A nanobody against an archaeal DUF3303 domain-containing protein

A leucine on one of the target's helices lies at the centre of this site, with side chains from the nanobody's CDRs and framework gathered around it. The target is an archaeal DUF3303 domain-containing protein. Every structure here is modelled, and each rise or fall in binding is a prediction that no measurement has checked.

The target sequence is MLVMQAVKHPADLCPAYNEKYRAMTVEWYEKIEQLASKHGVKFLGSYSDHMAHIVFALYDTPSMDSLLKMFAEPEMSAPLAFCKGRVFPVYDHKTTLSMIKK

The starting nanobody, numbered sequentially rather than by an antibody scheme, is QVQLQESGGGVVGPGGSLRLACAFSGRTRGIKIIAWFRQTPGEERDFVAAIFLKSGFESYGDFVEGRFTITRDNAKNTVNLQMNFLKPEDTADYYCAAVVGESNGKPPIYWGQGTQVTVSS

Predicted structure:
């Protein structure tokens, strides 16, 4: 199942300007594929809206409990302490098209 | 190691409300996430909601549609699920889960025994 993570960091804790938050963010990016794979989760990509200070991350997970286990890893949970956001299911365009044509 | 006790299930009419509680005890220091799942007989568990205990970060399943709210009571080691505008489709066993962020390879998730929610027609 496809799941989107949307994370908004405070402007004063942006990794572009804050060295401590930058270090946590770098570790997140460097570890995400390995830690996702450890839990059977596929990391599909991360996409940043720099103007809004929002990062989107897309996952393909066998289940929500697998994904939550991955999020609980120390390197994944540490930067979230500074952030607001949501984790929510998403659908690719082929799935959405199939649903609406019925 | 981690023990979960659900409460607050019951029978309610369509459009009604229930408040579920998940009390967690034992070795709770490592708990990162408390989540709710639900299950109907013969189906896989559906994700309902999660709260990240340190940040307060919340997540909801699609079918929730803004009707449920997950909250933490820090004083009582309790996470609550406020369920409003209940529909017959919400009838299920509701399970609490604790996700533990240990790096030593131990099982990272613990389940409660469940509490039944019935939305009568």
């Amino acid at each position: 199942m496809l799941v989107m993570q949307a994370v908004k960091h405070p402007a004063d804790l942006c990794p572009a300007y804050n060295e401590k938050y930058r270090a946590m963010t770098v570790e997140w990016y460097e570890k995400i594929e390995q830690l996702a794979s450890k839990h059977g989760v596929k990391f599909l990509g991360s996409y940043s809206d720099h103007m809004a200070h929002i990062v989107f991350a897309l996952y393909d997970t066998p289940s929500m409990d697998s994904l939550l286990k991955m999020f609980a890893e120390p390197e994944m949970s540490a930067p979230l302490a500074f952030c607001k956001g949501r984790v929510f299911p998403v659908y690719d365009h082929k799935t959405t098209l199939s649903m609406i044509k019925k | 190691q981690v023990q979960l006790q659900e409460s607050g299930g019951g029978v309610v009419g369509p459009g009604g409300s229930l408040r579920l509680a998940c009390a967690f005890s034992g070795r709770t220091r490592g708990i990162k996430i408390i989540a709710w799942f639900r299950q109907t007989p013969g189906e896989e568990r559906d994700f309902v909601a999660a709260i990240f205990l340190k940040s307060g970060f919340e997540s909801y399943g699609d079918f929730v549609e803004g009707r449920f709210t997950i909250t933490r009571d820090n004083a009582k080691n309790t996470v609550n699920l406020q369920m409003n505008f209940l529909k017959p489709e919400d009838t299920a066993d509701y399970y609490c889960a604790a996700v533990v962020g240990e790096s030593n390879g131990k099982p990272p998730i613990y389940w409660g025994q469940g509490t039944q929610v019935t939305v009568s027609s």

That leucine is L68, and the binder meets it with I33, F37, A50 and V99. Along the same helix, binder I109 rests on target K69 and binder F52 on target F71. At the neighbouring strand, binder F57 covers target K84 and G85, while binder S59 hydrogen-bonds to the backbone of target V87. Each variant is compared with the parent, the best design up to that point.

I109Y, in the binder's CDR3, is predicted to impair binding severely. The isoleucine lies against target K69, whose long aliphatic stem suits a nonpolar partner. With tyrosine, the complex cannot be placed reliably, so the cause is uncertain. The starting design remains the parent.

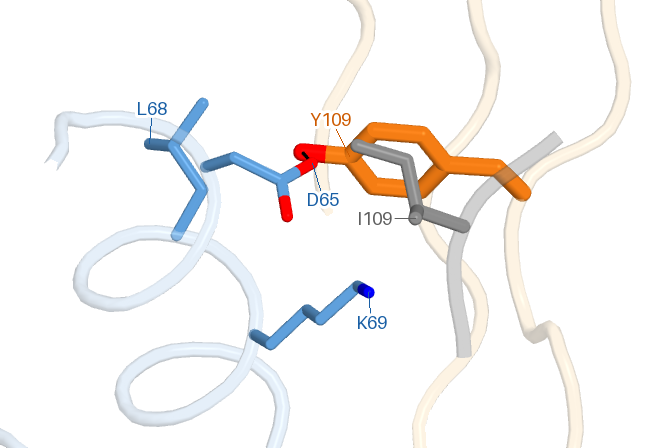
I109Y near target D65, L68 and K69, with the old side chain gray, the new one orange and target residues blue. Only one of the repeated predictions is pictured each time, with dashes for its possible hydrogen bonds; the discussion ignores those that don't recur across predictions.

With G101Y and I109D together in CDR3, computed binding goes down steeply. Binder G101 only grazes target A72 and P74, and I109 leans on target K69. Aspartate might seem a natural partner for that lysine, but no trustworthy pose emerges, and the two replacements cannot be judged separately. Neither is kept.

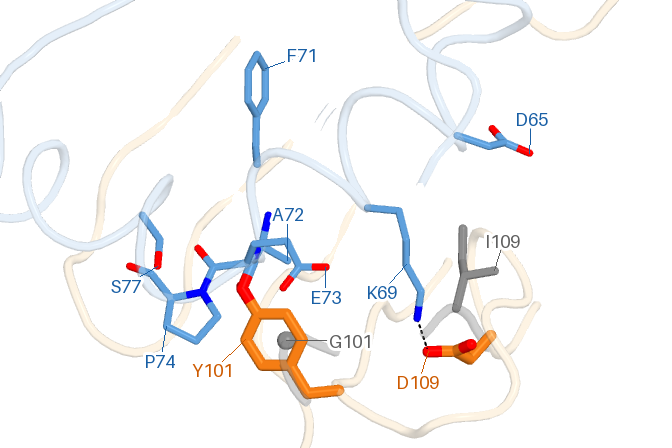
G101Y and I109D beside target D65, K69, A72 and P74.

The CDR1 pair K32S and I33P is expected to reduce affinity greatly. In the parent, these positions touch target A72 and L68, respectively. Serine shortens one side chain and proline constrains the backbone, either of which could disturb the fit, but the variant's pose is too uncertain to tell. The parent stands.

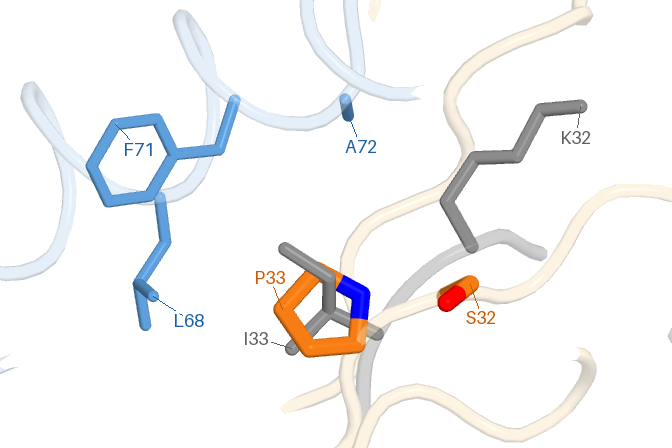
K32S and I33P with target L68, F71 and A72.

P107I, in CDR3, is predicted to boost binding. The proline makes no lasting contact, whereas isoleucine settles against target K69, A72 and E73, and binder I109 now reaches target D65 too. A branched hydrocarbon probably suits the alanine and the stems of its charged neighbours. This variant becomes the parent.

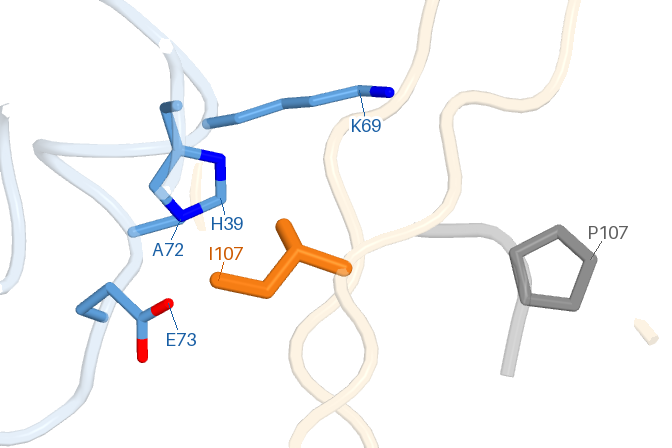
P107I near target H39, K69, A72 and E73, with the old binder laid onto the new pose.

Combining A35L in CDR1 with S55G in CDR2 is predicted to diminish binding sharply. Binder A35 just brushes target L68, and S55 sits against target L80. Leucine may crowd the interface or glycine may loosen the loop, but without a dependable pose both are conjecture. The pair is dropped.

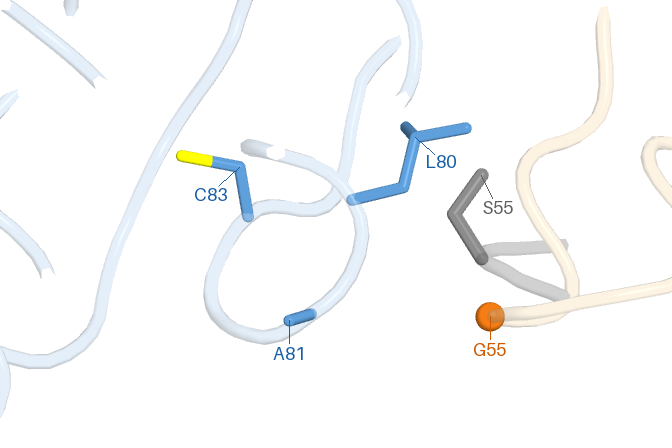
S55G beside target L80, A81 and C83.

S55R leaves computed binding essentially unchanged. The arginine keeps serine's contact with target L80, hydrogen-bonds to its backbone and extends to target A81, while binder F37 loses target D65. This CDR2 position appears to have room for a long side chain without profiting from it, and serine stays.

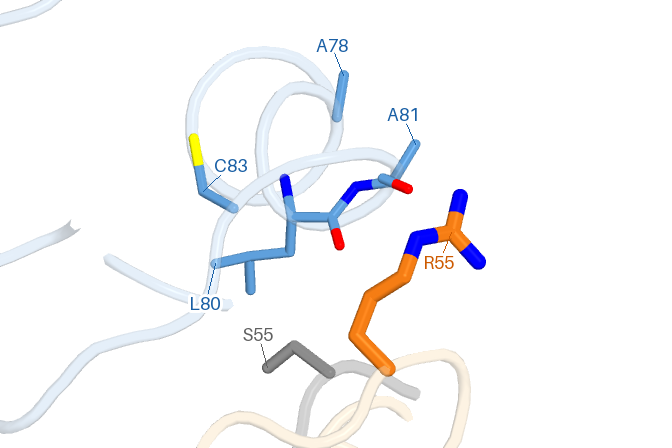
S55R with target A78, L80, A81 and C83.

I33W together with I109Y is predicted to impair binding. The tryptophan retains target L68 and adds F71, and the tyrosine retains target D65 and K69 and hydrogen-bonds to the D65 backbone. Binder F52, however, loses target F71, perhaps displaced by the tryptophan. Tyrosine can evidently be accommodated at 109 in this setting, but the pair is not carried forward.

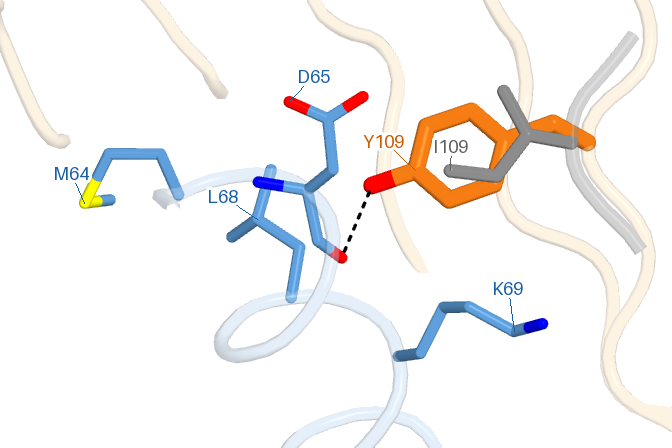
I109Y against target M64, D65, L68 and K69.

For I33K, computed binding goes down by a wide margin. The isoleucine is part of the nonpolar cover over target L68, and burying a charge there would plausibly be costly. That remains an inference, since the lysine variant has no convincing pose. Isoleucine stays.

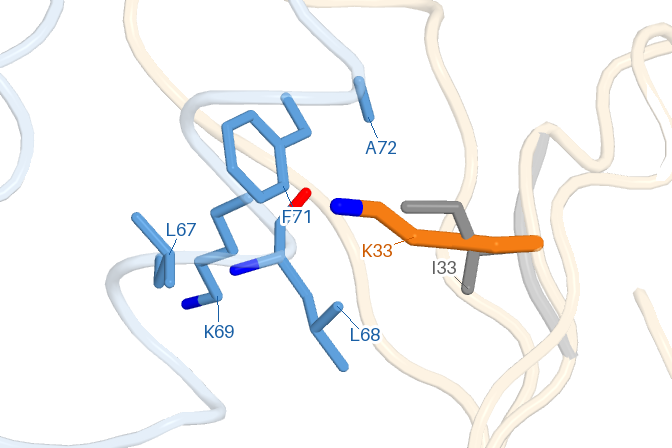
I33K near target L68, F71 and A72, with the variant laid onto the earlier design's pose.

K54F in CDR2 and V99F in CDR3 are together expected to enhance affinity. The lysine has no persistent partner, but F54 finds target A81. F99 keeps valine's contacts with target L68 and K69 and adds D65, which binder I109 gives up. Binder F52 also gains target L68 and V87. More nonpolar packing may explain the gain, though neither ring can be credited alone. Both enter the parent.

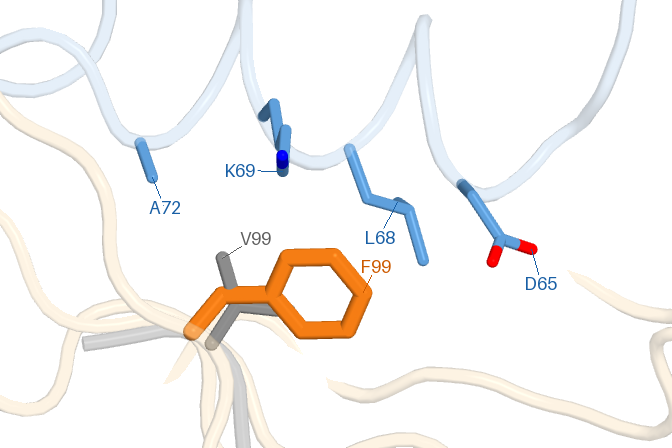
V99F beside target D65, L68, K69 and A72.

With F99V and G101L, both in CDR3, computed binding goes up. Valine still touches target L68 and K69, and target D65 passes back to binder I109. Where glycine merely skimmed target A72, leucine lies on target P74, whose ring makes a natural hydrophobic partner. The phenylalanine at 99 thus looks dispensable, although the two effects are not separated. This is the new parent.

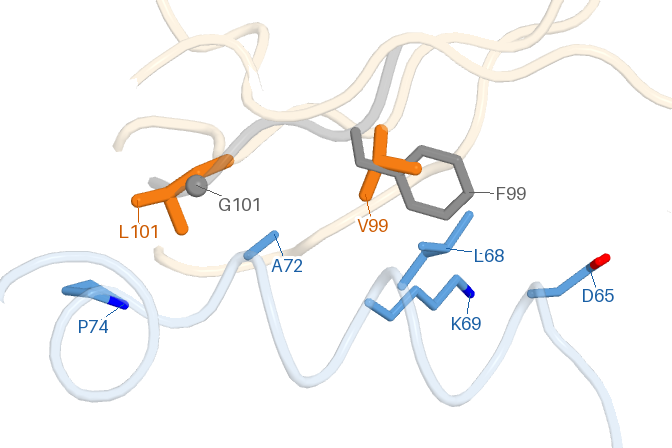
F99V and G101L with target L68, K69, A72 and P74.

V99A is predicted to diminish binding heavily. Valine presses on target L68 and K69, while alanine scarcely reaches target L68 and A72. Binder I33 and A50 also come off L68, although F37 moves onto it. Position 99 seems to need at least a valine's bulk to hold this cluster together, and valine is retained.

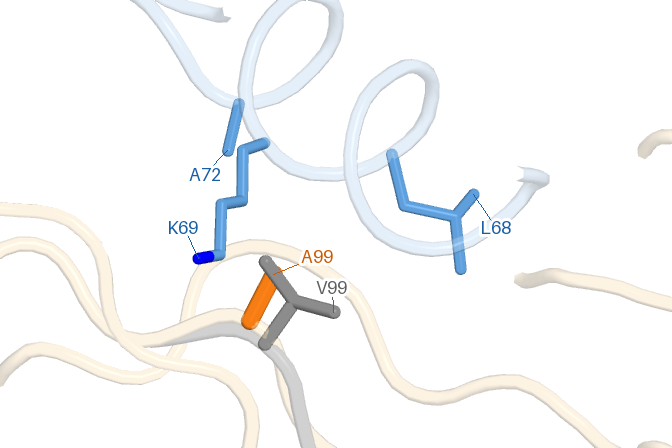
V99A near target L68, K69 and A72.

F54K in CDR2 with P108E in CDR3 is expected to reduce affinity. In this comparison both phenylalanine and lysine only graze target A81, and neither residue at 108 makes steady contact. The direct contacts therefore explain little, though binder F52 does slip off target L68 and V87. The parent is unchanged.

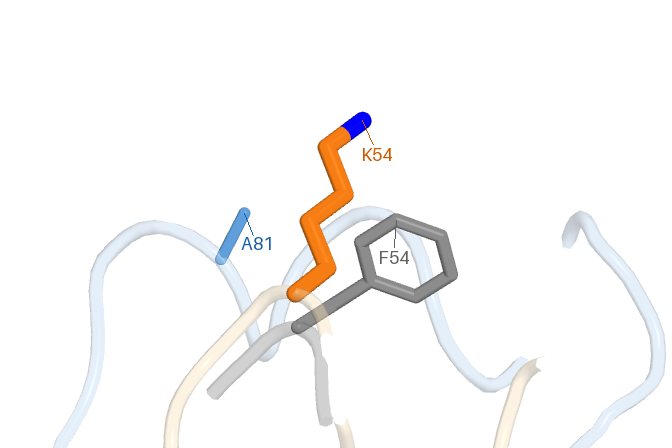
F54K beside target A81.

Computed binding goes down with F52I. In the parent, this CDR2 ring spans target L68, F71 and V87, linking helix to strand. Isoleucine loses that span and only brushes target L80. Hydrophobicity alone appears insufficient where the reach of a flat ring is needed, so F52 stays.

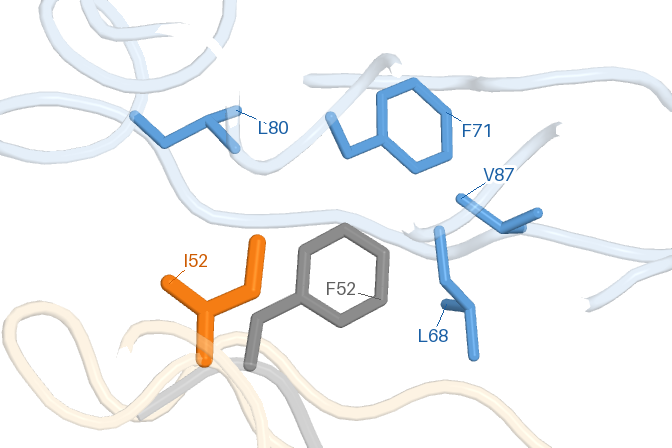
F52I among target L68, F71, L80 and V87.

F57W in CDR2 with L101M in CDR3 is predicted to impair binding badly. Methionine keeps leucine's contact with target P74. Tryptophan holds target L80 and G85 but loses phenylalanine's contacts with V7, C83 and K84. Binder A50 and F52 leave target L68, while binder R45 gains a salt bridge to target D65. The larger ring may shift the whole binder, but its effect is not isolated. Neither replacement is kept.

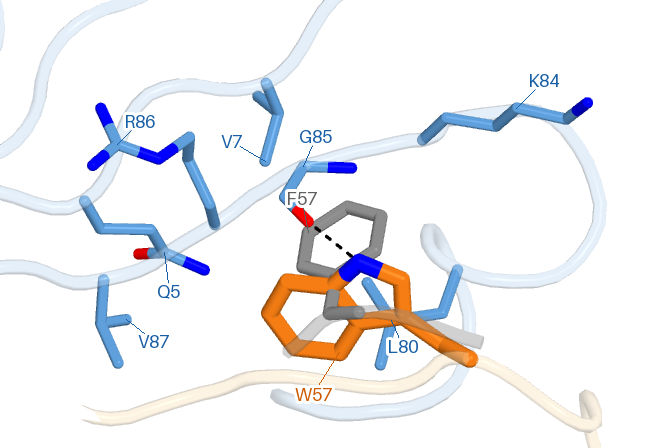
F57W near target V7, L80, K84, G85 and V87.

I107K is expected to reduce affinity drastically. The lysine preserves isoleucine's contacts with target K69, A72 and E73 and even forms a salt bridge to E73, but it also brings its charge close to target K38. That repulsion, along with binder A50 and F52 losing target L68, may outweigh the ion pair. Isoleucine remains.

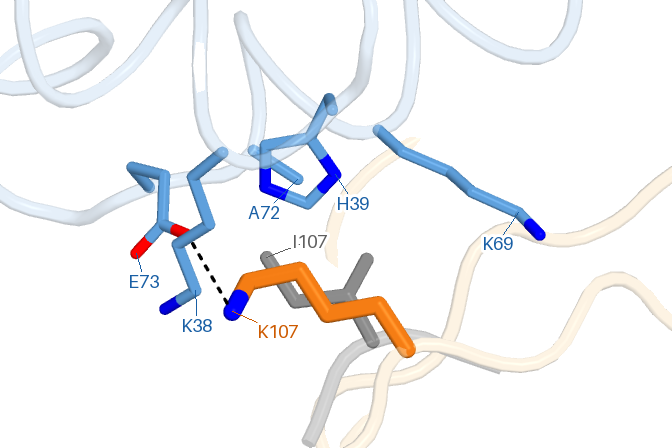
I107K with target K38, K69, A72 and E73.

F57I is predicted to improve binding. Isoleucine gives up target V7, C83 and K84, keeps L80 and G85, and adds R86. Binder F54 now rests on target A81, and S55 moves there from L80. The tryptophan variant shed the same contacts, so their loss cannot itself decide the outcome. More likely, a compact side chain lets CDR2 seat better. The variant becomes the parent.

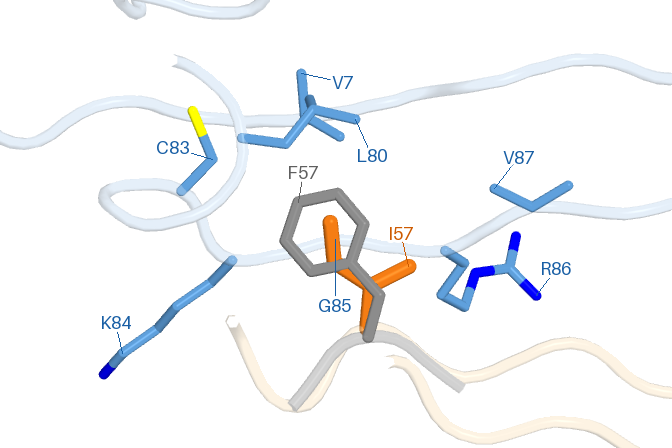
F57I beside target L80, K84, G85, R86 and V87.

S59L, in CDR2, is predicted to diminish binding. Leucine still touches target V87 and adds M64, but it cannot make serine's hydrogen bond to the V87 backbone. Binder F52 also leaves target L68. The small polar anchor seems worth more than the added hydrocarbon, and serine stays.

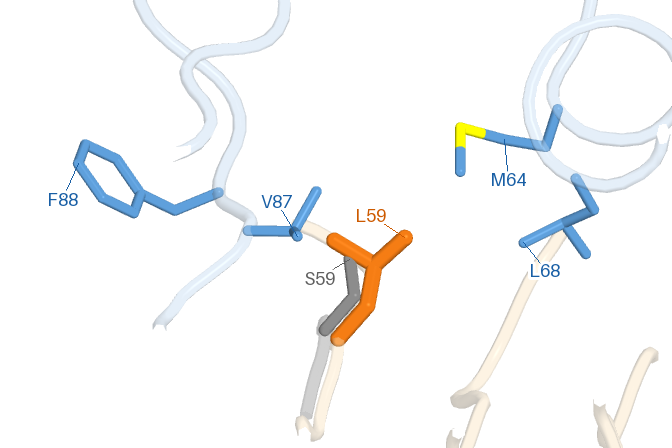
S59L near target M64, L68, V87 and F88.

F54Y makes no appreciable difference to computed binding. Both rings lie on target S77, L80 and A81, and tyrosine adds a hydrogen bond to the backbone of target F71. That bond may do little more than repay the cost of taking the hydroxyl out of water. The parent keeps phenylalanine.

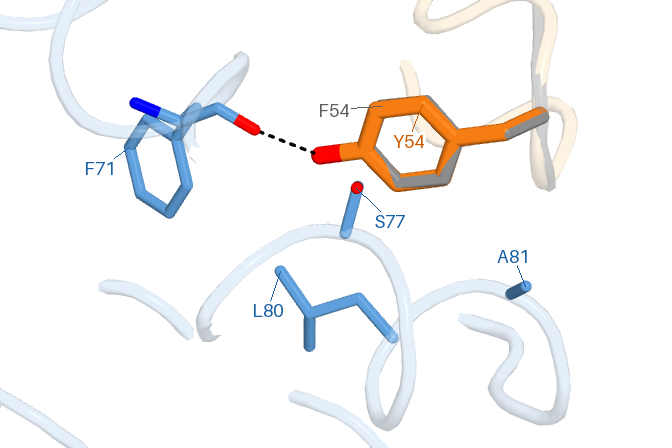
F54Y with target F71, S77, L80 and A81.

With S55G and S59K together in CDR2, computed binding goes down sharply. Glycine barely reaches target L80 and A81, where serine rested on A81. Lysine loses both the packing and the hydrogen bond with target V87 and only skims target G85. Losing that anchor would fit the S59L result, though glycine may contribute. The pair is discarded.

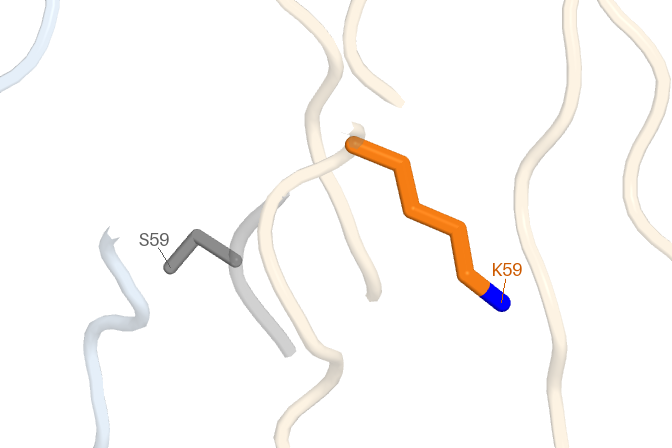
S59K, with the old binder laid onto the new pose and no target residue close enough to be drawn.

The best design overall is the parent that emerged with F57I, carrying K54F, F57I, G101L and P107I relative to the start. It is predicted to bind far better than the starting nanobody, and its interface is modelled with confidence.

Its sequence is QVQLQESGGGVVGPGGSLRLACAFSGRTRGIKIIAWFRQTPGEERDFVAAIFLFSGIESYGDFVEGRFTITRDNAKNTVNLQMNFLKPEDTADYYCAAVVLESNGKIPIYWGQGTQVTVSS

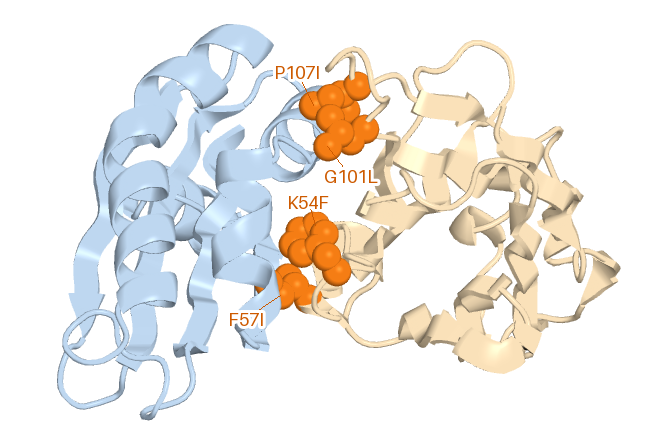
The final complex, with the target pale blue, the binder pale orange and the side chains that differ from the start as orange spheres.

The predictions favor a binder that covers the helix around target L68 with well-fitted nonpolar side chains: isoleucine at 33, at least a valine's bulk at 99, and a phenylalanine at 52 reaching across to target F71 and V87. Along target K69, A72 and E73, they favor isoleucines at binder 107 and 109, despite the charges nearby. Leucine at 101 on target P74 and an aromatic ring at 54 over target L80 and A81 extend this surface, although each arrived as part of a pair. At the strand, the preference is for a compact isoleucine at binder 57 and a serine at 59 that bonds to the backbone of target V87.

The predictions argue against lysine at binder 33 or 107, against shrinking 52 or 99, and against giving up the hydroxyl at 59. Tyrosine at 109, glycine at 55 and tryptophan at 33 or 57 also warrant caution, though most of that evidence comes from paired replacements. An added hydrogen bond or salt bridge brings no predicted gain in these variants, and designs are favored when they extend nonpolar contact while keeping the packing around target L68 intact.